Engineer: The target is an ASCH domain-containing protein from Burkholderia: MNHHVIEFAPPAEGLDGVLPFNTFRIGKVWAGRVKDGDTVYLMDKKKMLIFGRATVGAVFTGKLRELADTHAVFNHNQIDNPDVESAPVRLIASMQKRYGPHIAHDNKLTTVIYLRRIADETEYSDHPPGRLDC

The starting design is an 80-residue minibinder: MSKEEVKKIENILDEIVEELIEQSVDIKENGDFGKIPPLEELEEGFSMLAKLSPNKEVSELLREASQEVKNIVEHLKEVQ

Predicted structure:
Amino acid sequence: MNHHVIEFAPPAEGLDGVLPFNTFRIGKVWAGRVKDGDTVYLMDKKKMLIFGRATVGAVFTGKLRELADTHAVFNHNQIDNPDVESAPVRLIASMQKRYGPHIAHDNKLTTVIYLRRIADETEYSDHPPGRLDC
Amino acid sequence: MSKEEVKKIENILDEIVEELIEQSVDIKENGDFGKIPPLEELEEGFSMLAKLSPNKEVSELLREASQEVKNIVEHLKEVQ
Repeated sequence: MNHHVIEFAPPAEGLDGVLPFNTFRIGKVWAGRVKDGDTVYLMDKKKMLIFGRATVGAVFTGKLRELADTHAVFNHNQIDNPDVESAPVRLIASMQKRYGPHIAHDNKLTTVIYLRRIADETEYSDHPPGRLDC
Repeated sequence: MSKEEVKKIENILDEIVEELIEQSVDIKENGDFGKIPPLEELEEGFSMLAKLSPNKEVSELLREASQEVKNIVEHLKEVQ
């Protein structure tokens, strides 16, 4: 079992709840790295700070538009927004803001990773330095 | 060339391209343009390797990788 780290760009929302959530990743490499039941570390990308762990659930690959239509409502940045009908549009807009239209187009191969927080790790401080130096 | 060997090549190219995507997007967001990988050389290199490959499947994978690198170059040229 490999120790993989999943990075999240701040502000990252919805990562501290008890319900499963997902993250969208360009390409299919993540689908080969993780599988149902794996443990992963979660990292704040800007602070370079591990803030917790999660168990990997289902992993899906497919076209960005199709995955967004099905899975965007459970994305960590969308999960607390009551306008669930617009979640696919908001997710795709966020992907296009980061990656642009040349990369994040409707047919772009994408991976969705479902995660469930491991509760005893949810209270990591966002202050440097954390326990990440050990 | 076996199907297994072609799959290994595909995996290697996917790892290279997807890492280039993430590095280039980070560089653009952070303004660290001095760190840009040699994308135009890689684009040309993949295109040349595609032309030289006798295996049709591998040639197509290399052309796809070249096109992905070109898409990154176009992203880096875009004014937001």

Where does it sit?

Analyst: All structures and binding effects here are computed predictions, not experimental results. Binder helices 1 and 3 cover target residues Ile26 to Val29 and Gln96 to Ile103. The target offers a hydrophobic patch of Ile26, Tyr99 and Ile103, with positive Lys28, Lys45, Arg98 and Lys108 nearby.

Engineer: What does Glu68Arg/Glu74Lys do in helix 3?

Analyst: It is far inferior to the start by the score. Glu68 forms a salt bridge with target Lys108, and Glu74 rests against target His102. With both charges reversed, the candidate cannot be placed reliably, perhaps because this basic surface repels it.

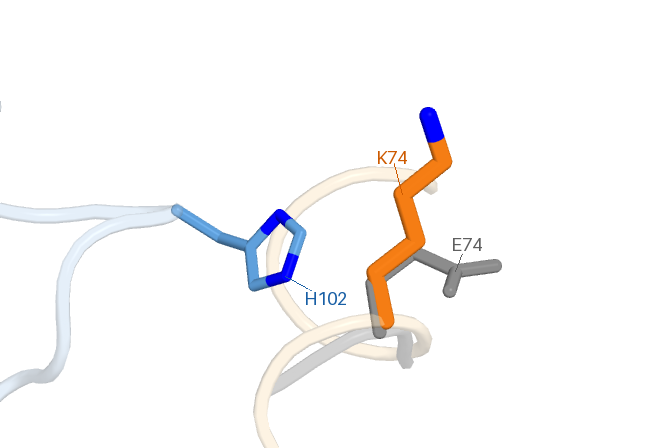
Glu74Lys overlaid on the earlier pose near target His102, with the old side chain gray, the new orange and target residues blue. Here and below, any dashes link polar atoms that lie close in one sampled model; the text goes by what most predictions agree on, which may be fewer bonds.

Engineer: And Glu18Lys/Glu29Asn in helix 1?

Analyst: Also far inferior. Glu18 hydrogen-bonds to the backbone of target Lys28 and Val29, while Glu29 pairs with target Arg98. The candidate gives up both acids and has no dependable pose; either substitution could be responsible.

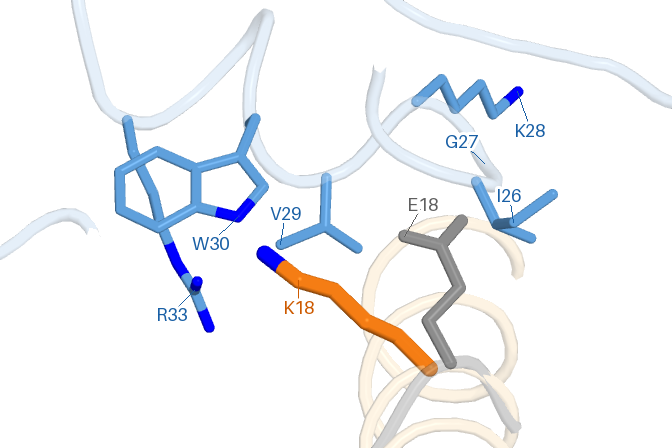
Glu18Lys overlaid on the earlier pose beside target Gly27, Lys28 and Val29.

Engineer: How does Asp26Gln fare?

Analyst: By the score, it is inferior. Asp26, in helix 1, bridges target Lys45 and Arg98, whereas neutral glutamine only grazes Lys45. The charge probably matters here.

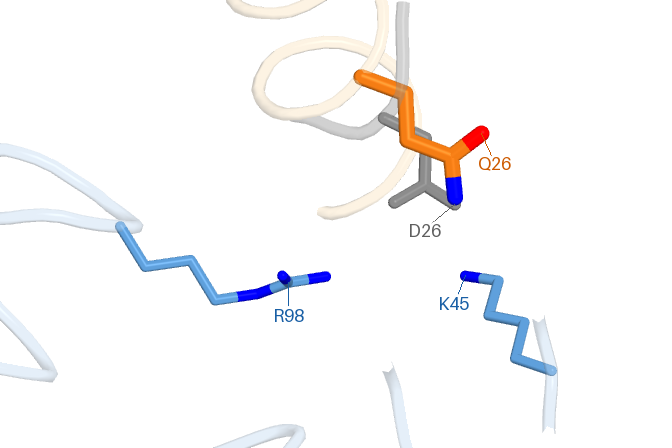
Asp26Gln with target Lys45 and Arg98.

Engineer: What about Glu10Trp/Asn71Tyr?

Analyst: It ties with the start, which remains the incumbent. In helix 1, Trp10 replaces a salt bridge to target Lys28 with packing. In helix 3, Tyr71 lies against target His102 and Ile103, which asparagine hardly reaches. Gains and losses may cancel.

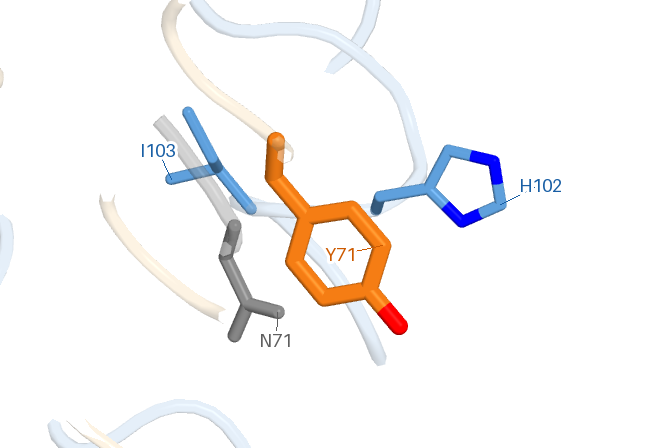
Asn71Tyr with target His102 and Ile103.

Engineer: Ile21Thr, in helix 1?

Analyst: That candidate is inferior by the score. Ile21 touches target Ile26, Tyr99 and Ile103. Smaller, more polar threonine loses Ile26, suggesting that this patch prefers fuller hydrophobic cover.

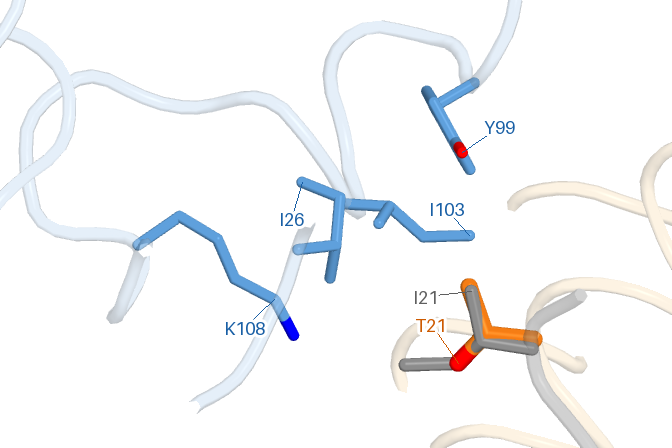
Ile21Thr among target Ile26, Tyr99 and Ile103.

Engineer: What happens with Glu18Asp?

Analyst: The score is about level, so the incumbent stays. The shorter acid keeps its packing against target Val29 but loses Gly27 and the backbone hydrogen bonds. Those bonds appear dispensable.

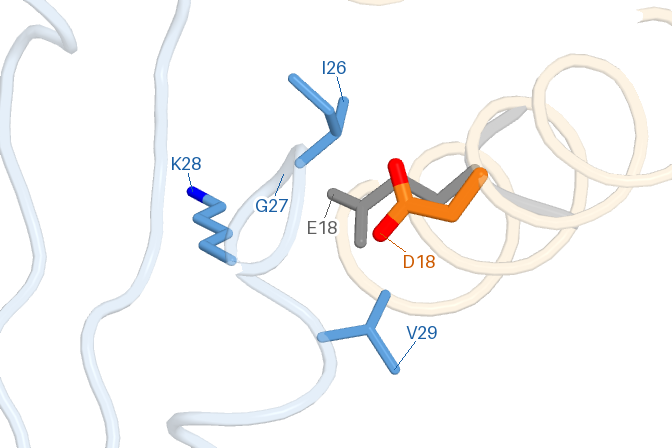
Glu18Asp beside target Gly27, Lys28 and Val29.

Engineer: And Ser47Ala/His75Tyr?

Analyst: This is superior by the score and becomes the incumbent. Position 47, in helix 2, has no lasting target contact either way. In helix 3, Tyr75 retains histidine's packing against target Tyr99 and Ile103, adds Gly100, and moves the backbone hydrogen bond from Tyr99 to Arg98. The larger ring plausibly helps, although the substitutions are not separated, and binder Glu22 and Asp26 lose their bridges to target Arg98.

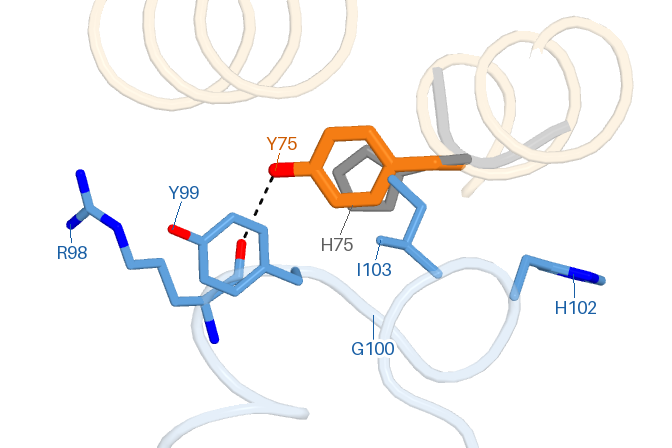
His75Tyr with target Arg98, Tyr99, Gly100 and Ile103.

Engineer: How about Glu15Asn/Glu29Ala in helix 1?

Analyst: It is on a par with the incumbent and is not kept. Asn15 still touches target Val29, but the salt bridges from Glu15 to target Arg33 and Glu29 to target Arg98 disappear. Binder Glu22 regains its Arg98 bridge, which may compensate.

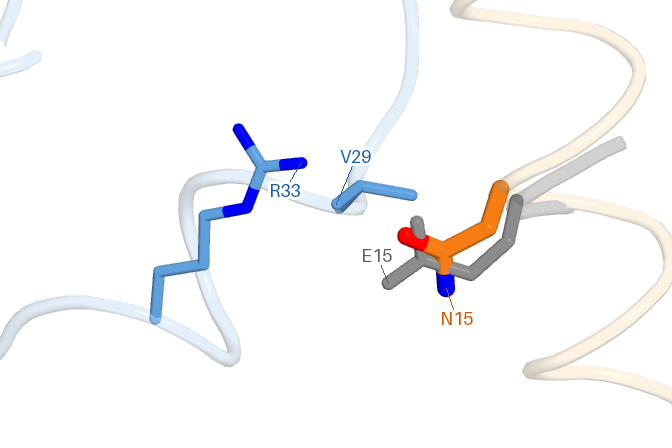
Glu15Asn with target Val29 and Arg33.

Engineer: What does Glu44Asn do in helix 2?

Analyst: It proves superior by the score and is carried forward. Neither side chain steadily contacts the target, so the effect is presumably indirect. Binder Glu22 recovers its bridge to target Arg98, and the binder's own Lys28 bonds to the backbone of target Lys97 and Arg98. Other contacts lapse, including Glu29's bridge, leaving the cause uncertain.

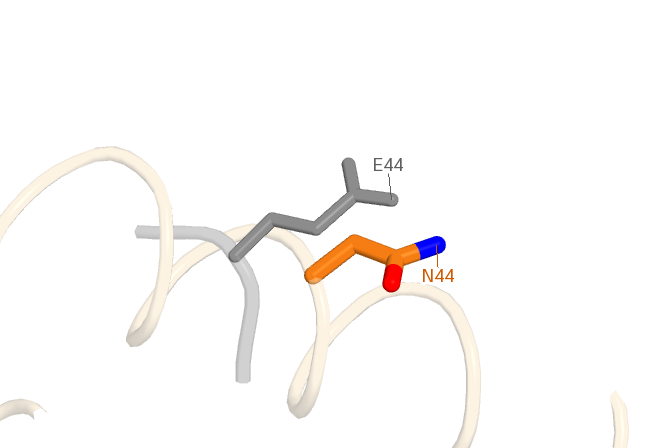
Glu44Asn, with no target residue near enough to draw.

Engineer: Glu22Leu/Val25Ser, in helix 1?

Analyst: Essentially unchanged by the score, and not adopted. Leu22 gives up the bridge to target Arg98 and a hydrogen bond to target Tyr99, while Ser25 touches both residues as valine does. The contacts do not explain why this costs so little.

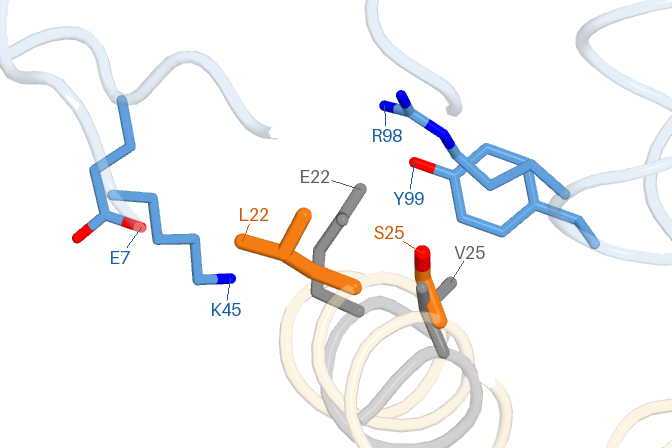
Glu22Leu/Val25Ser with target Glu7, Lys45, Arg98 and Tyr99.

Engineer: And Tyr75Lys?

Analyst: The score makes it far inferior. In the incumbent, Tyr75 lies across target Tyr99, Gly100 and Pro101 and bonds to the backbone of Lys97. With lysine, no convincing pose emerges. A flexible positive chain seems a poor replacement for a broad ring against this stretch.

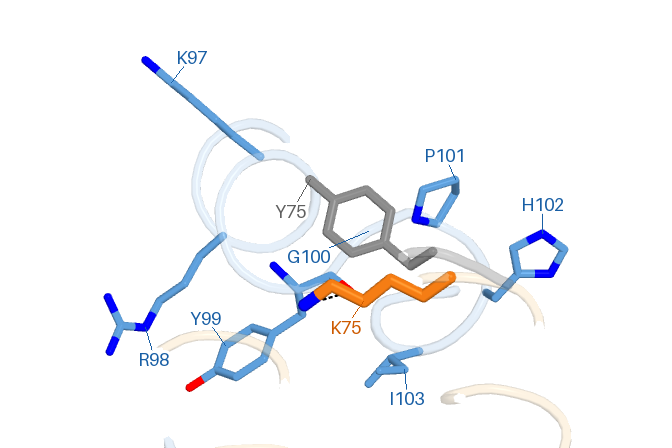
Tyr75Lys beside target Lys97 through Ile103.

Engineer: What about Asp14Leu/Glu15Pro?

Analyst: It is inferior by a wide margin. Asp14 and Glu15 bridge target Lys28 and Arg33 respectively, and without them the placement is uncertain. Proline may also disrupt helix 1, so lost charge and backbone strain cannot be told apart.

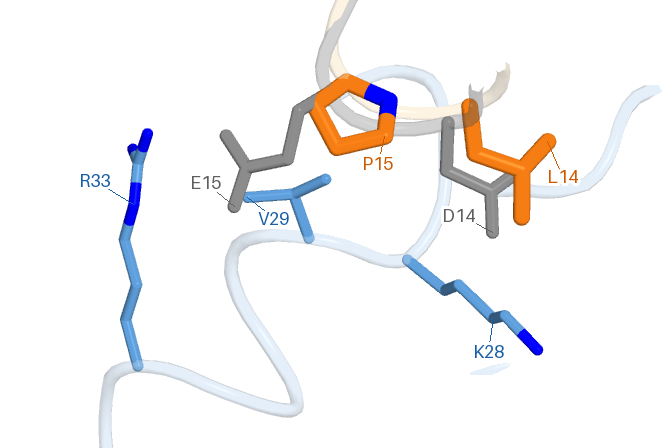
Asp14Leu/Glu15Pro with target Lys28, Val29 and Arg33.

Engineer: How does Ile72Trp/Tyr75His compare?

Analyst: It is far inferior by the score. Trp72 keeps isoleucine's contact with target Ile103 and adds Tyr99, but binder Ile21 loses Ile103. His75 loses target Pro101 and bonds to the backbone of Gly100 instead of Lys97. Crowding by tryptophan, the smaller ring at 75, or both could explain it.

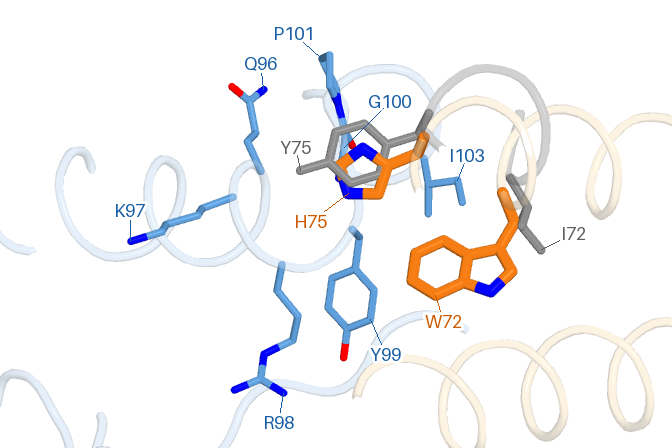
Ile72Trp/Tyr75His with target Lys97, Tyr99, Gly100, Pro101 and Ile103.

Engineer: And Glu18Lys/Lys28Ser on the binder?

Analyst: Far inferior again. Both original side chains hydrogen-bond to the target backbone, and the candidate has no trustworthy pose. Both candidates containing Lys18 fare badly, suggesting repulsion near target Lys28, but each carries a second substitution.

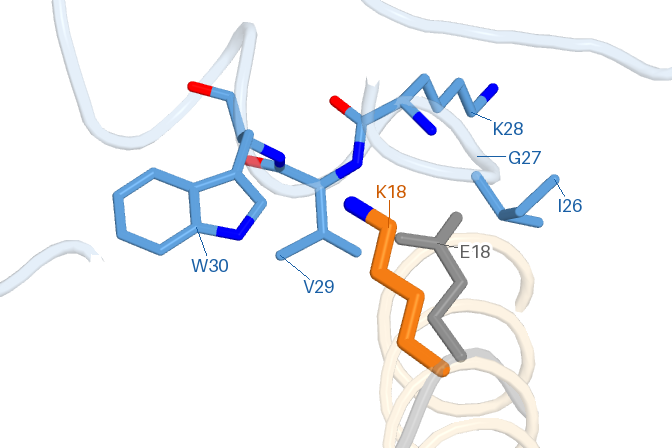
Glu18Lys overlaid on the earlier pose near target Ile26 through Trp30.

Engineer: What does Asp26Gln do in this incumbent?

Analyst: Here it is far inferior by the score. The bridge to target Lys45 vanishes, leaving glutamine without a stable partner, and binder Lys28 loses both bonds to the target backbone. Setbacks in two backgrounds support a preference for aspartate.

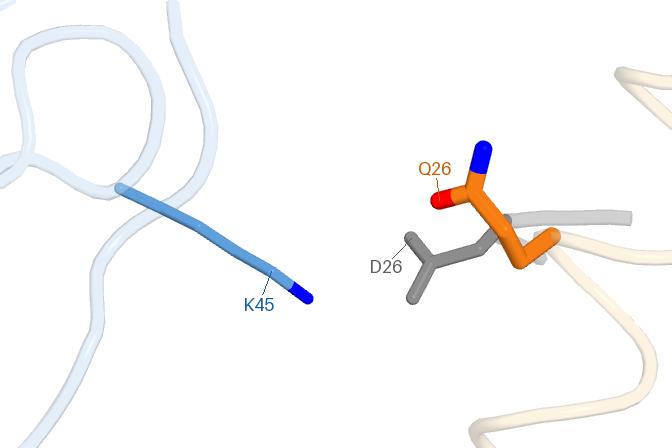
Asp26Gln with target Lys45.

Engineer: Glu15Arg/Glu18Leu?

Analyst: The score is comparable, so the incumbent stands. Both new side chains touch target Val29, although the bridge to target Arg33 and Glu18's backbone bonds are gone. Position 18 apparently need not be acidic, and packing may suffice.

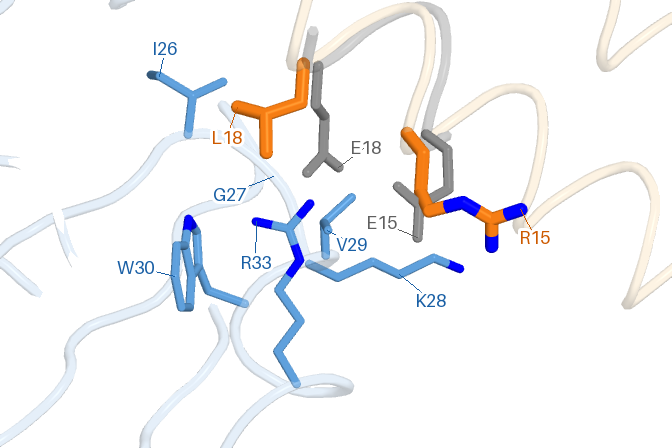
Glu15Arg/Glu18Leu with target Lys28, Val29 and Arg33.

Engineer: How about Ser53Ala/Glu74Ile?

Analyst: Superior by the score, it takes over as incumbent. Loop position 53 has no regular target contact, and position 74 only brushes target His102, before and after. Binder Asn71 gains packing against target Ile103, while Glu78 loses its hydrogen bond to target His102. These shifts neither clearly explain the gain nor single out a substitution.

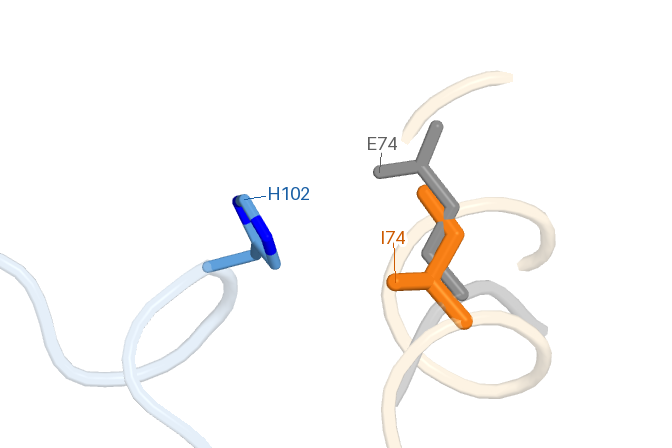
Glu74Ile near target His102.

Engineer: And Glu29Val?

Analyst: It comes out inferior. Glu29 only skims target Arg98, and valine makes no consistent contact. Binder Lys28 and Tyr75 also lose their bonds to target Lys97. Alanine at 29 is tolerated in an earlier pair, so valine's poorer fit to a helix may matter more than charge.

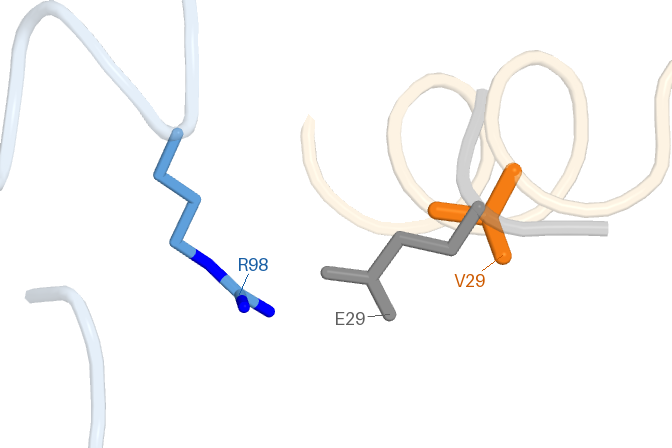
Glu29Val near target Arg98.

Engineer: What about Glu10Arg/Glu29Trp?

Analyst: By the score, it is far inferior. Arg10 puts a positive charge beside target Lys28 in place of a salt bridge, and Trp29 finds no steady partner. Repulsion is plausible, since neutral Trp10 is tolerated in another pair, but Trp29 may contribute.

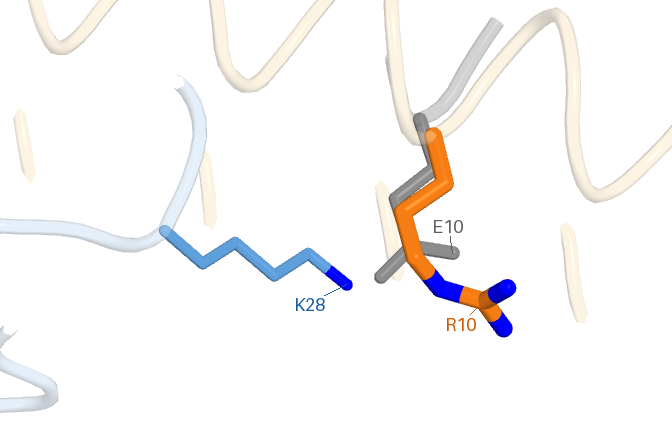
Glu10Arg beside target Lys28.

Engineer: Which design is best overall?

Analyst: The one carrying Glu44Asn/Ser47Ala/Ser53Ala/Glu74Ile/His75Tyr, which is far superior to the start by the score and has a confidently predicted interface: MSKEEVKKIENILDEIVEELIEQSVDIKENGDFGKIPPLEELENGFAMLAKLAPNKEVSELLREASQEVKNIVIYLKEVQ

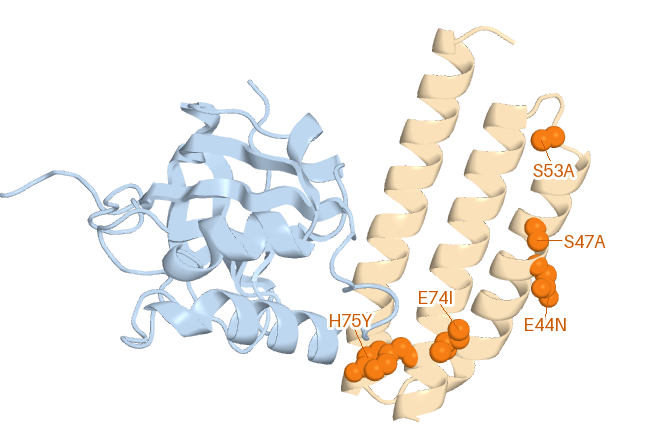
The final complex, with the target pale blue, the binder pale orange and side chains differing from the start as orange spheres.

Engineer: What does this target want from a binder?

Analyst: The predictions favor a hydrophobic centre with acids around it. On the binder, that means isoleucine at 21 against target Ile26, Tyr99 and Ile103, tyrosine at 75 across target Tyr99 to Pro101, and aspartate at 26 facing target Lys45. Binder Glu10 and Asp14 pair with target Lys28, and Glu68 with target Lys108, though their individual contributions are not isolated. Asn44 is favored away from the interface, and binder positions 15, 18, 22 and 25 accept some variation.

For predicted binding, avoid threonine at 21, glutamine at 26, valine at 29 and lysine at 75. Paired substitutions also caution against positive charges at 10, 18, 68 and 74, proline within helix 1, and tryptophan at 72.